Fitting a small binder to a charged, helical surface

How does a small protein grip a surface rich in arginine, glutamate and glutamine? These flexible side chains are comfortable in water, so a binder must repay them for the water it displaces, while finding nonpolar surface on their carbon stems and their neighbours. Our site is a mostly helical region of a bacterial 4-carboxymuconolactone decarboxylase, and our binder has 72 residues.

The target sequence: MNDEQFDKGLKVRREVMGDAFVDRALANLDDFTRPLQELVTGYAWGEIWTRPGLDRRTRSLLNLGMLAALNRGTEFKGHVRGALNNGCTREEIVEVLLQAAVYCGMPAGVEAFRNAKEVLDQIDTERRAADQA

The starting binder: SEEIEEIIEEIEELIDGDPEEAFERYSDDLKQFFYEEFGDENYDADMAAYNLSEEELKAILRAFIKYLRRNA

Predicted complex (target, then binder):
């Protein structure tokens, strides 16, 4: 993975997941995790996310469905914020989770709805708290 | 009240330089703040510290300090 591909991936990752998220992900680099971060940023974000066959909004919605099916709650919650940053709507997220519940299992769908609601409620309360500052 | 004042002082020392540390250190107190003020029973301060910008964290911490002073 070359520096150009890494920088390309970093730009996309920041645009989708947010600068703060990426800064903190990279702040914890060490010799053990560096190869993983090169693969994540350089390949996943720099090569796959930049392919023209699916746009970024569609990739965000697809990721939510896959993470819900895999029951990856932490990654799922991060990508709920990423999908909203990327221009997906709350209504589109509902549709994805309904699809996942039907095709991948109702228990996974219920958990995904719970996790998404926690993130959406937290976004709303964080805005209210910041407005009171 | 002495404990609350100590928390306020530590947050005021952290807020401009390391607001993420304030969220990590006082995560349980922040969860109580969001529960009491906004009814958020599931607030995740660690997720906030990881996802929010420093300016967003500072704004929330200022609101939290006001809450602590009201309850001192």
């Amino acid at each position: 993975m070359n520096d150009e591909q890494f920088d390309k991936g970093l730009k996309v990752r920041r645009e989708v997941m947010g600068d703060a998220f990426v800064d903190r992900a990279l702040a914890n680099l060490d010799d053990f995790t560096r190869p993983l971060q090169e693969l994540v940023t350089g390949y996943a974000w720099g090569e796959i996310w930049t392919r023209p066959g699916l746009d970024r909004r569609t990739r965000s919605l697809l990721n939510l469905g896959m993470l819900a099916a895999l029951n990856r709650g932490t990654e799922f919650k991060g990508h709920v914020r990423g999908a909203l940053n990327n221009g997906c709507t709350r209504e589109e997220i509902v549709e994805v989770l309904l699809q996942a519940a039907v095709y991948c299992g109702m228990p996974a769908g219920v958990e995904a709805f719970r996790n998404a609601k926690e993130v959406l409620d937290q976004i709303d309360t964080e805005r209210r708290a910041a407005d009171q500052a | 009240s002495e404990e609350i004042e100590e928390i306020i002082e530590e947050i005021e020392e952290l807020i401009d330089g390391d607001p993420e540390e304030a969220f990590e250190r006082y995560s349980d107190d922040l969860k109580q703040f969001f529960y009491e003020e906004f009814g958020d029973e599931n607030y995740d301060a660690d997720m906030a510290a990881y996802n929010l910008s420093e300016e967003e964290l500072k704004a929330i911490l200022r609101a939290f300090i006001k809450y602590l002073r009201r309850n001192a």

The structures and binding outcomes here all come from computer prediction, and none has been measured. Every replacement is in the binder, and each variant is made from and compared with the running best, initially the starting design. Where replacements arrive together, they share responsibility for the outcome.

I'd welcome your opinion: do A to W at position 49 and L to Y at position 52 push predicted affinity up or down?

Result: Down, a long way. In the starting binder, A49 in helix 3 and L52 in the next loop hydrogen-bond through their backbones to target R24, and L52 rests against target E126. The variant has no reliable pose, perhaps because large rings crowd this close approach.

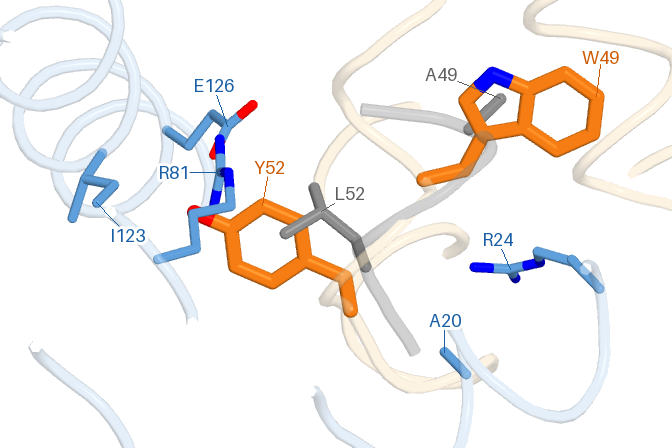
Binder L52Y and A49W overlaid on the earlier pose near target R24, R81 and E126, with old side chains gray, new ones orange and target residues blue. Throughout, dashed lines are the polar contacts of just the one model drawn; the discussion ignores those that don't recur across predictions.

Do D to S at position 44 and A to T at position 48 reduce predicted binding?

Result: Yes, sharply, and no dependable complex emerges. Binder loop residue D44 offers a backbone hydrogen bond to target Q122, while A48 in helix 3 only grazes the target. Serine has the same backbone groups, so I suspect a changed loop shape or too little room for threonine's branch.

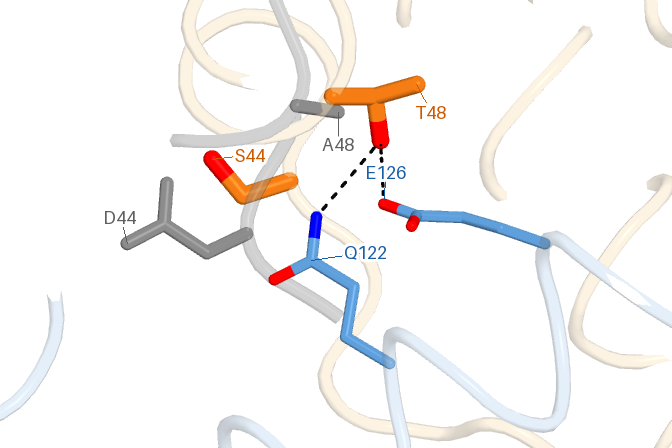
Binder A48T and D44S beside target Q122 and E126.

If we make F to R at position 38, Y to N at position 43 and K to M at position 66, do we lose predicted affinity?

Result: Yes, it falls steeply, leaving the placement uncertain. Binder F38 in helix 2 covers target T125, R128, A129 and Q132, loop residue Y43 lies on target Q122 and E126, and K66 in helix 4 bonds to the target Q132 backbone. Removing both rings and putting positive charge near target R128 could each hurt.

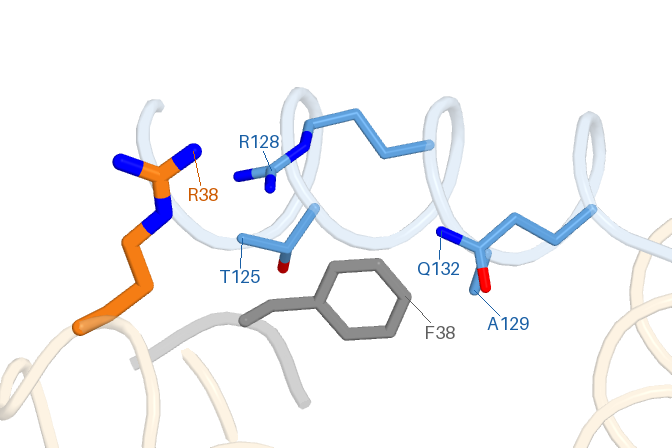
Binder F38R overlaid on the earlier pose by target T125, R128, A129 and Q132.

Would you expect N to Y at position 51 and A to S at position 63 to loosen the binder's modelled hold?

Result: No, it tightens, and this variant becomes the running best. In helix 3, asparagine meets only target R81, whereas tyrosine also reaches target F21 and G78, where the missing side chain of glycine plausibly leaves room for a ring. In helix 4, alanine's packing on target A129 and A133 gives way to serine's hydrogen bonding with their backbones. Either could supply the gain.

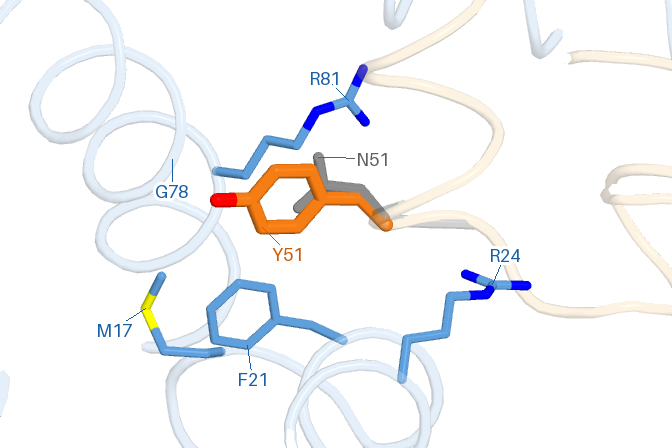
Binder N51Y among target F21, G78 and R81.

Is predicted binding lost with A to I at position 49, L to I at position 57 and A to G at position 59?

Result: Yes, it declines greatly. Position 49 loses its backbone bond to target R24, possibly displaced by isoleucine's bulk. In helix 4, position 57 gives up a faint touch on that arginine, and glycine lacks the methyl group that sits on target A130. Glycine also tends to destabilize helices.

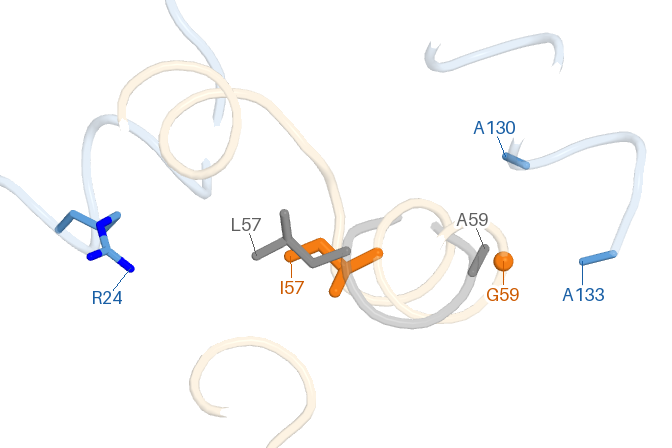
Binder A59G and L57I with target R24, A130 and A133.

Which way would you say M to L at position 47, E to Q at position 54 and R to A at position 62 move predicted affinity?

Result: Down. Binder M47 in helix 3 lies against target K77, R81 and V119, but leucine merely brushes target Q122. The helix 4 positions, 54 and 62, have little contact before or after, so the loss of methionine's long, flexible reach is the likeliest cause.

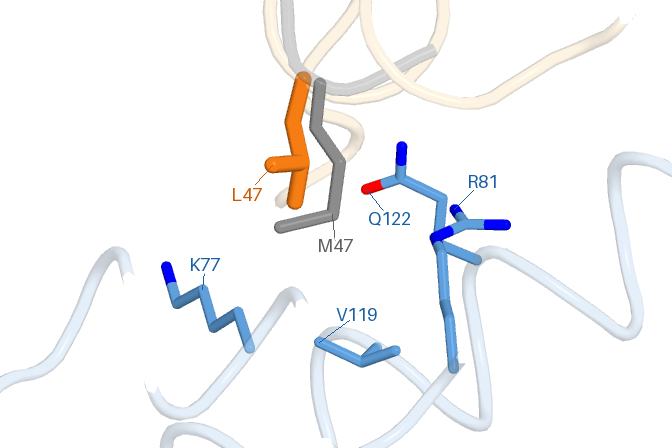
Binder M47L near target K77, R81, V119 and Q122.

Do N to P at position 42 and Y to M at position 51 reduce modelled binding?

Result: Yes, severely, with no credible pose remaining. Binder loop residue N42 leans on target E118, and proline would restrict that loop. Methionine, meanwhile, cannot reproduce the flat face that tyrosine presents to target F21, G78 and R81. Either may be responsible.

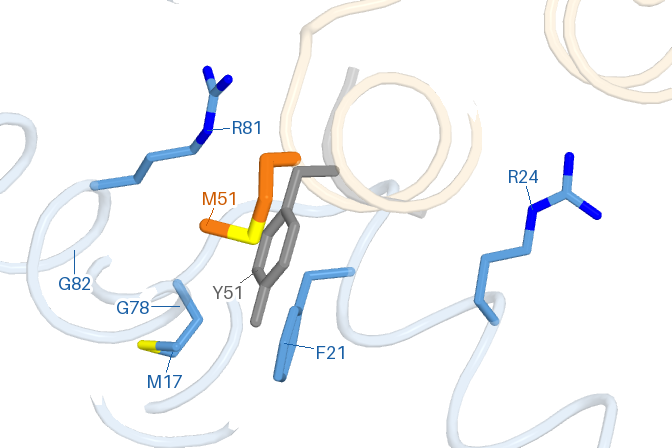
Binder Y51M with target F21, G78 and R81.

If we make Y to W at position 50 and I to R at position 60, does predicted affinity suffer?

Result: Yes, it falls. In helix 3, tryptophan keeps tyrosine's contacts with target F21 and R24, adding a backbone bond to F21 and contact with target A25. In helix 4, arginine leaves isoleucine's place on target E126 for target A129 and A130, and binder F34 loses its packing on target E126 and A129. That disturbance may outweigh the additions.

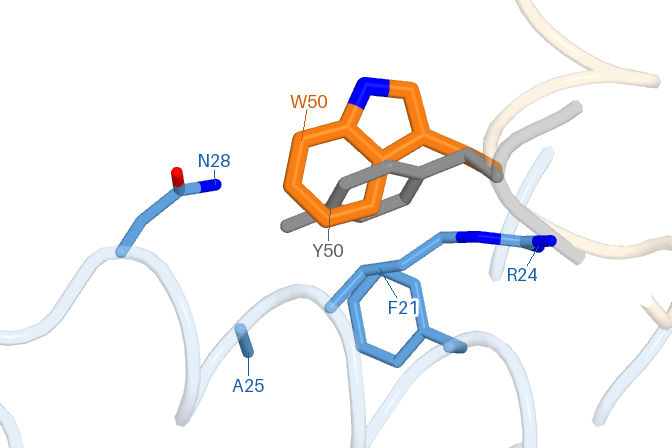
Binder Y50W beside target F21, R24 and A25.

Would you expect F to M at position 34 and L to S at position 52 to loosen the computed hold?

Result: Yes, it loosens greatly. Methionine in helix 2 keeps phenylalanine's contact with target T125 and A129 but misses target E126. Serine loses both leucine's packing on that glutamate and the backbone bond to target R24. Both sides of the site seem to end up less well covered.

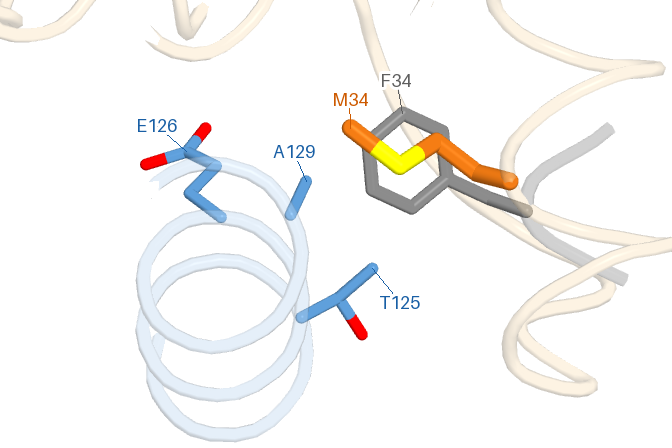
Binder F34M against target T125, E126 and A129.

Is predicted binding lost with N to E at position 42, Y to K at position 43 and M to Q at position 47?

Result: Yes, it declines heavily. The new glutamate brings negative charge close to target E118, and glutamine abandons methionine's contacts with target K77, R81 and V119. Lysine turns tyrosine's hydrogen bond with target E126 into a salt bridge, but an attractive charge pair does not rescue this combination.

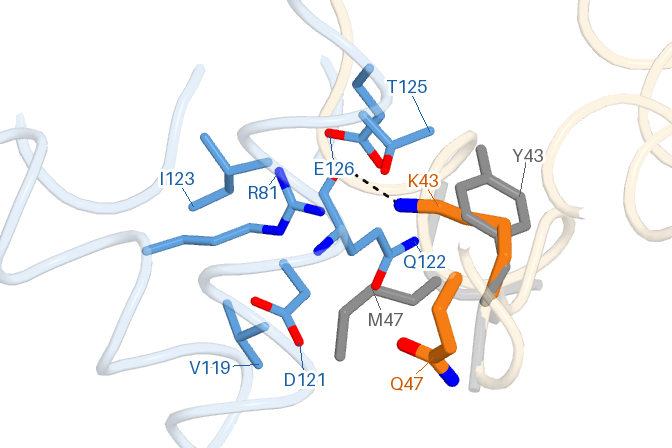
Binder Y43K and M47Q near target R81, V119, Q122 and E126.

What is your view on E to Y at position 20 and S to I at position 63: does predicted affinity go up or down?

Result: Far down. Tyrosine in helix 2 still meets target R24, without glutamate's salt bridge. Isoleucine packs on target A129, Q132 and A133 but cannot make serine's hydrogen bonds. Its bulk may shift the binder, since binder M47 also slips off target R81 and V119.

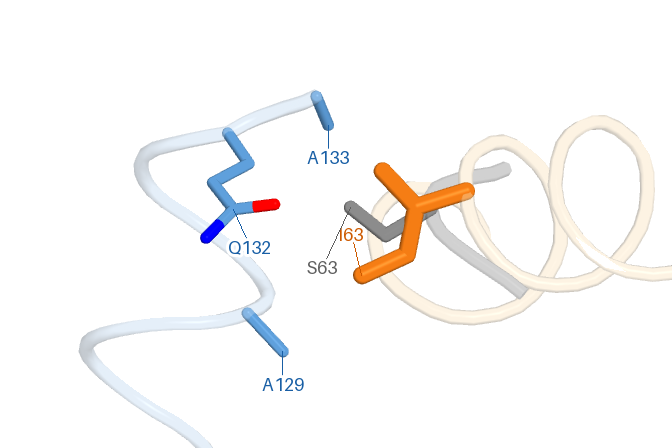
Binder S63I beside target A129, Q132 and A133.

Do Y to F at position 43 and E to D at position 54 reduce predicted binding?

Result: No, they increase it, and both enter the running best. Phenylalanine keeps a ring on target Q122 while giving up tyrosine's contacts with target E126, so that hydrogen bond appears dispensable. Aspartate forms a salt bridge with target R24, which the longer glutamate hardly reaches. The shorter side chain may simply position the charge better.

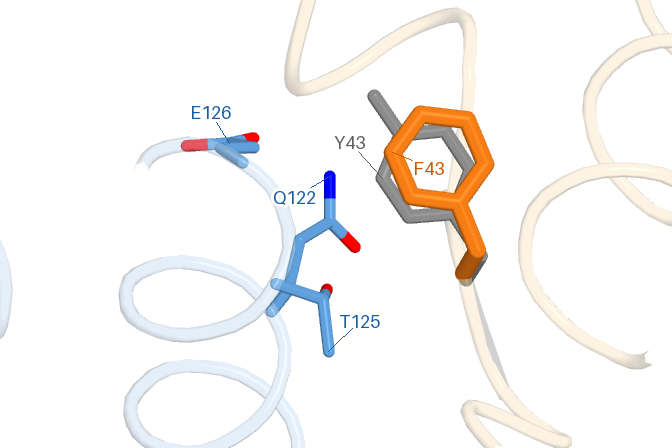
Binder Y43F with target Q122, T125 and E126.

If we make A to L at position 48 and D to A at position 54, do we lose modelled affinity?

Result: Yes, it drops steeply, and no trustworthy pose is found. Alanine cannot keep the salt bridge to target R24. Binder A48 only skims target Q122 and E126, yet both variants that enlarge it fare badly, hinting that light contact need not mean spare room.

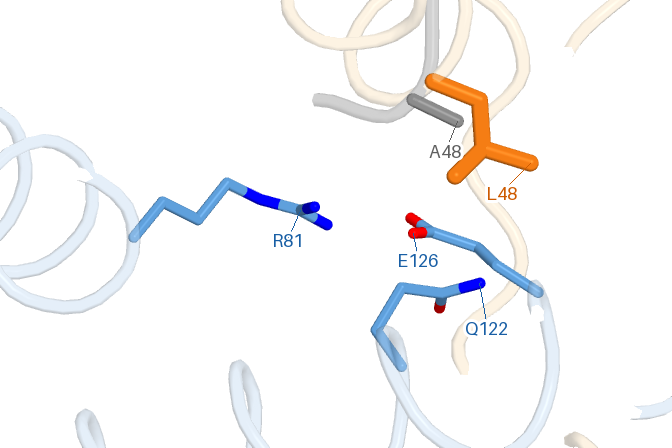
Binder A48L near target R81, Q122 and E126.

Would you expect D to N at position 40 and S to V at position 53 to loosen the predicted hold?

Result: No, it is about the same, and the running best stands. Both positions lie in loops. Asparagine preserves aspartate's packing and hydrogen bond with target T125, suggesting that charge is unnecessary there. Valine, like serine, scarcely meets target A20.

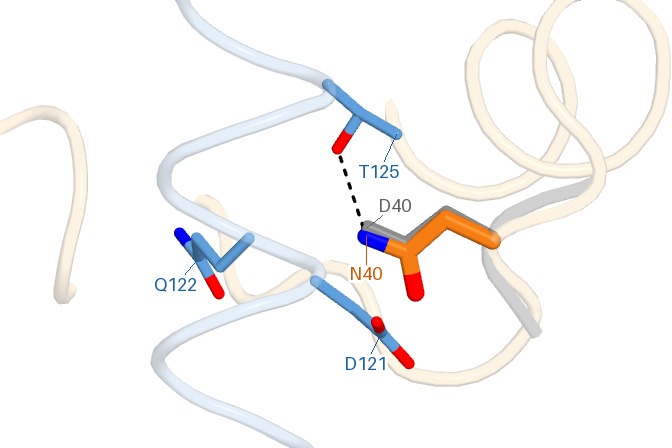
Binder D40N beside target D121, Q122 and T125.

Is computed binding lost with D to L at position 44, Y to M at position 51 and A to L at position 59?

Result: Yes, it declines drastically, without a convincing complex. At stake are the backbone bond to target Q122, the ring on target F21, G78 and R81, and the small methyl contact with target A130. Methionine at 51 again accompanies a collapse, though it is never tested alone.

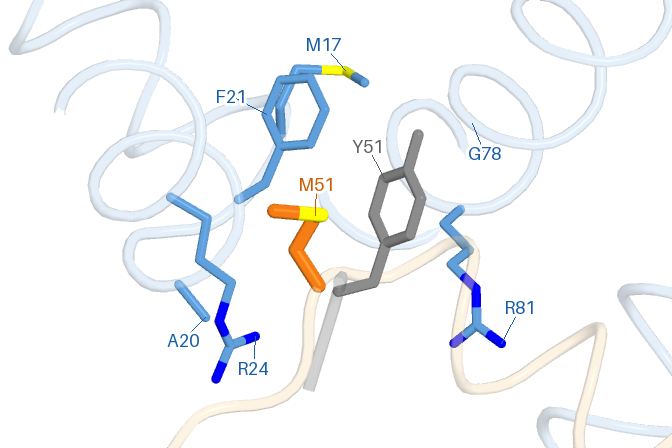
Binder Y51M overlaid on the earlier pose by target F21, G78 and R81.

I'd welcome your opinion on L to N at position 52 and K to Q at position 66: is predicted affinity pushed up or down?

Result: Neither, it seems, so we keep the running best. Asparagine retains the backbone bond to target R24 and exchanges leucine's packing on target E126 for a hydrogen bond. Since the serine and tyrosine variants fare badly, size may matter more here than polarity. Glutamine drops lysine's bond to the target Q132 backbone at no evident net cost.

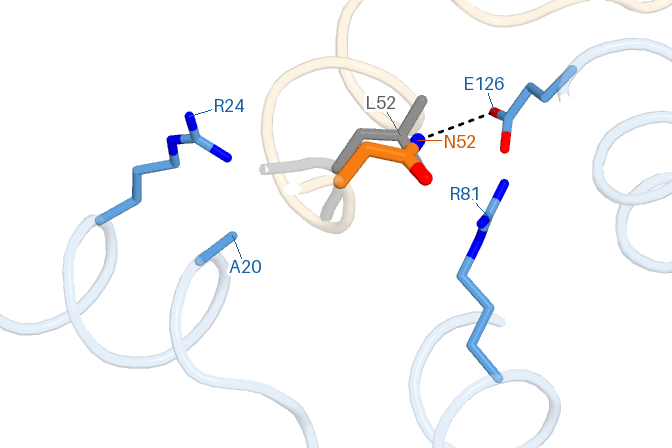
Binder L52N with target R24, R81 and E126.

Do I to V at position 11, E to V at position 20 and Y to E at position 50 reduce predicted binding?

Result: No, they increase it, and all three join the running best. Position 11 in helix 1 stays clear of the interface. Valine at 20 packs on target R24 without the salt bridge. Glutamate at 50 keeps contact with target F21 and the backbone bond to R24, but loses tyrosine's packing on that arginine. These contacts do not explain the gain.

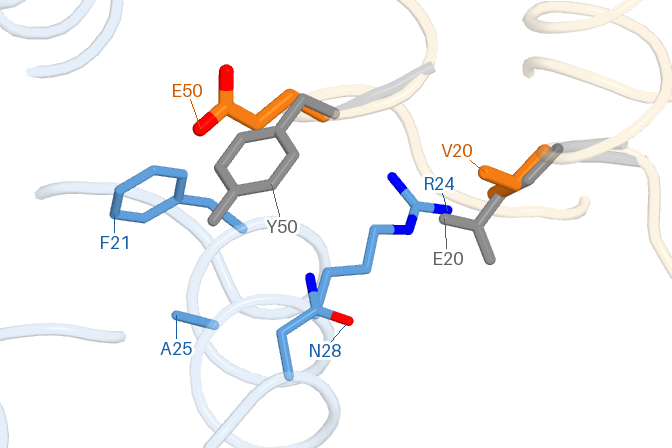
Binder Y50E and E20V near target F21, R24 and A25.

If we make A to V at position 49 and S to A at position 63, do we lose predicted affinity?

Result: Yes, it falls. Valine keeps its backbone bond to target R24, but neighbouring binder E50 loses its own. Alanine touches target Q132 in place of serine's bonds to the target A129 and A133 backbones. This fits a useful role for the hydroxyl, although valine's branching may contribute.

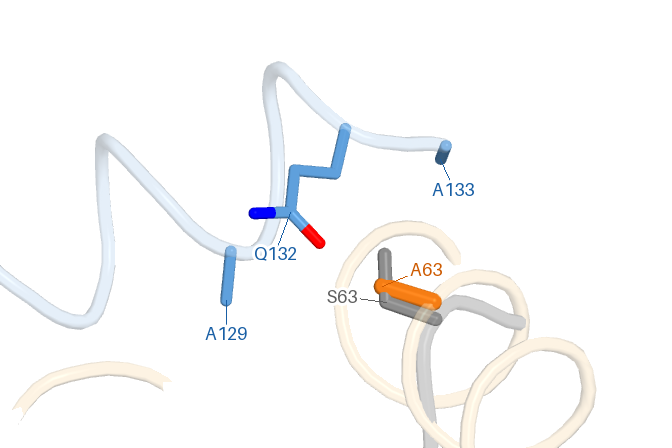
Binder S63A beside target A129, Q132 and A133.

Would you expect F to M at position 33 and F to Q at position 43 to loosen the modelled hold?

Result: Yes, greatly, and the pose becomes unreliable. Binder F33 in helix 2 only grazes target A129, though it may support the fold. Binder F43 lies on target Q122, and glutamine, like asparagine and lysine earlier, offers no ring to cover it.

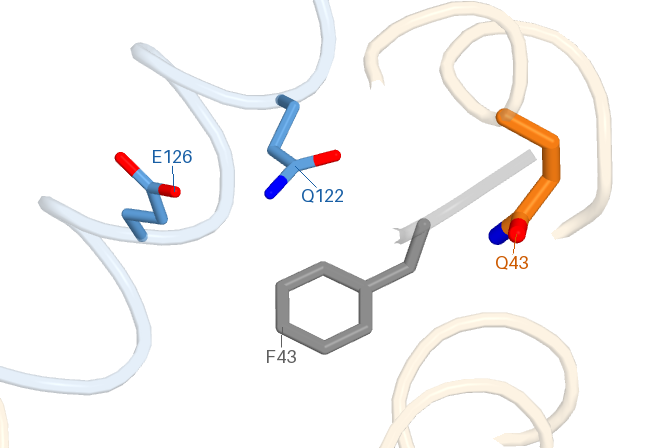
Binder F43Q overlaid on the earlier pose near target Q122 and E126.

The best design overall carries V11, V20, F43, E50, Y51, D54 and S63. It is predicted to bind far better than the start, with a confidently modelled interface.

Its sequence: SEEIEEIIEEVEELIDGDPVEAFERYSDDLKQFFYEEFGDENFDADMAAEYLSDEELKAILRSFIKYLRRNA

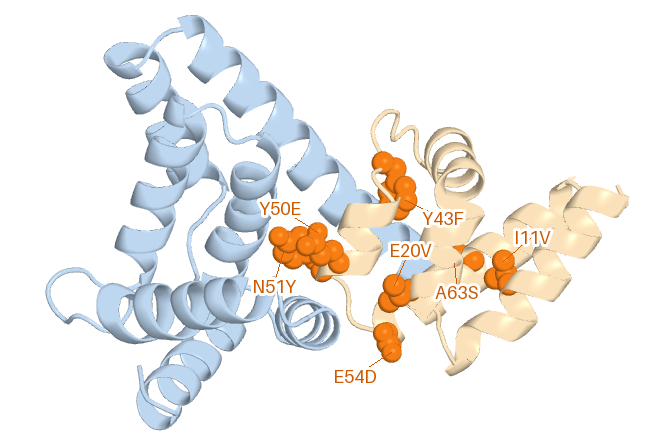
The final complex, with the target pale blue, the binder pale orange and side chains that differ from the start as orange spheres.

What, then, does this target want? Around target R24, the predictions favor backbone hydrogen bonds from binder positions 49, 50 and 52, with aspartate at 54 supplying the opposite charge. Nearby, they favor tyrosine at 51 against target F21, G78 and R81, and methionine at 47 reaching target K77, R81 and V119.

Along the target's final helix, they favor rings at binder positions 34, 38 and 43, aspartate or asparagine at 40 for target T125, and the loop kept intact with N42 and D44. In binder helix 4, they favor alanine at 59, isoleucine at 60 and serine at 63, whose hydroxyl bonds to the target's backbone.

With the caution that these preferences come from combined replacements, the predictions argue against enlarging binder alanines 48, 49 and 59, trading interface rings for flexible side chains, or placing like charges beside target E118 and R128. They favor a close fit in shape, with polar groups where they can reach a partner.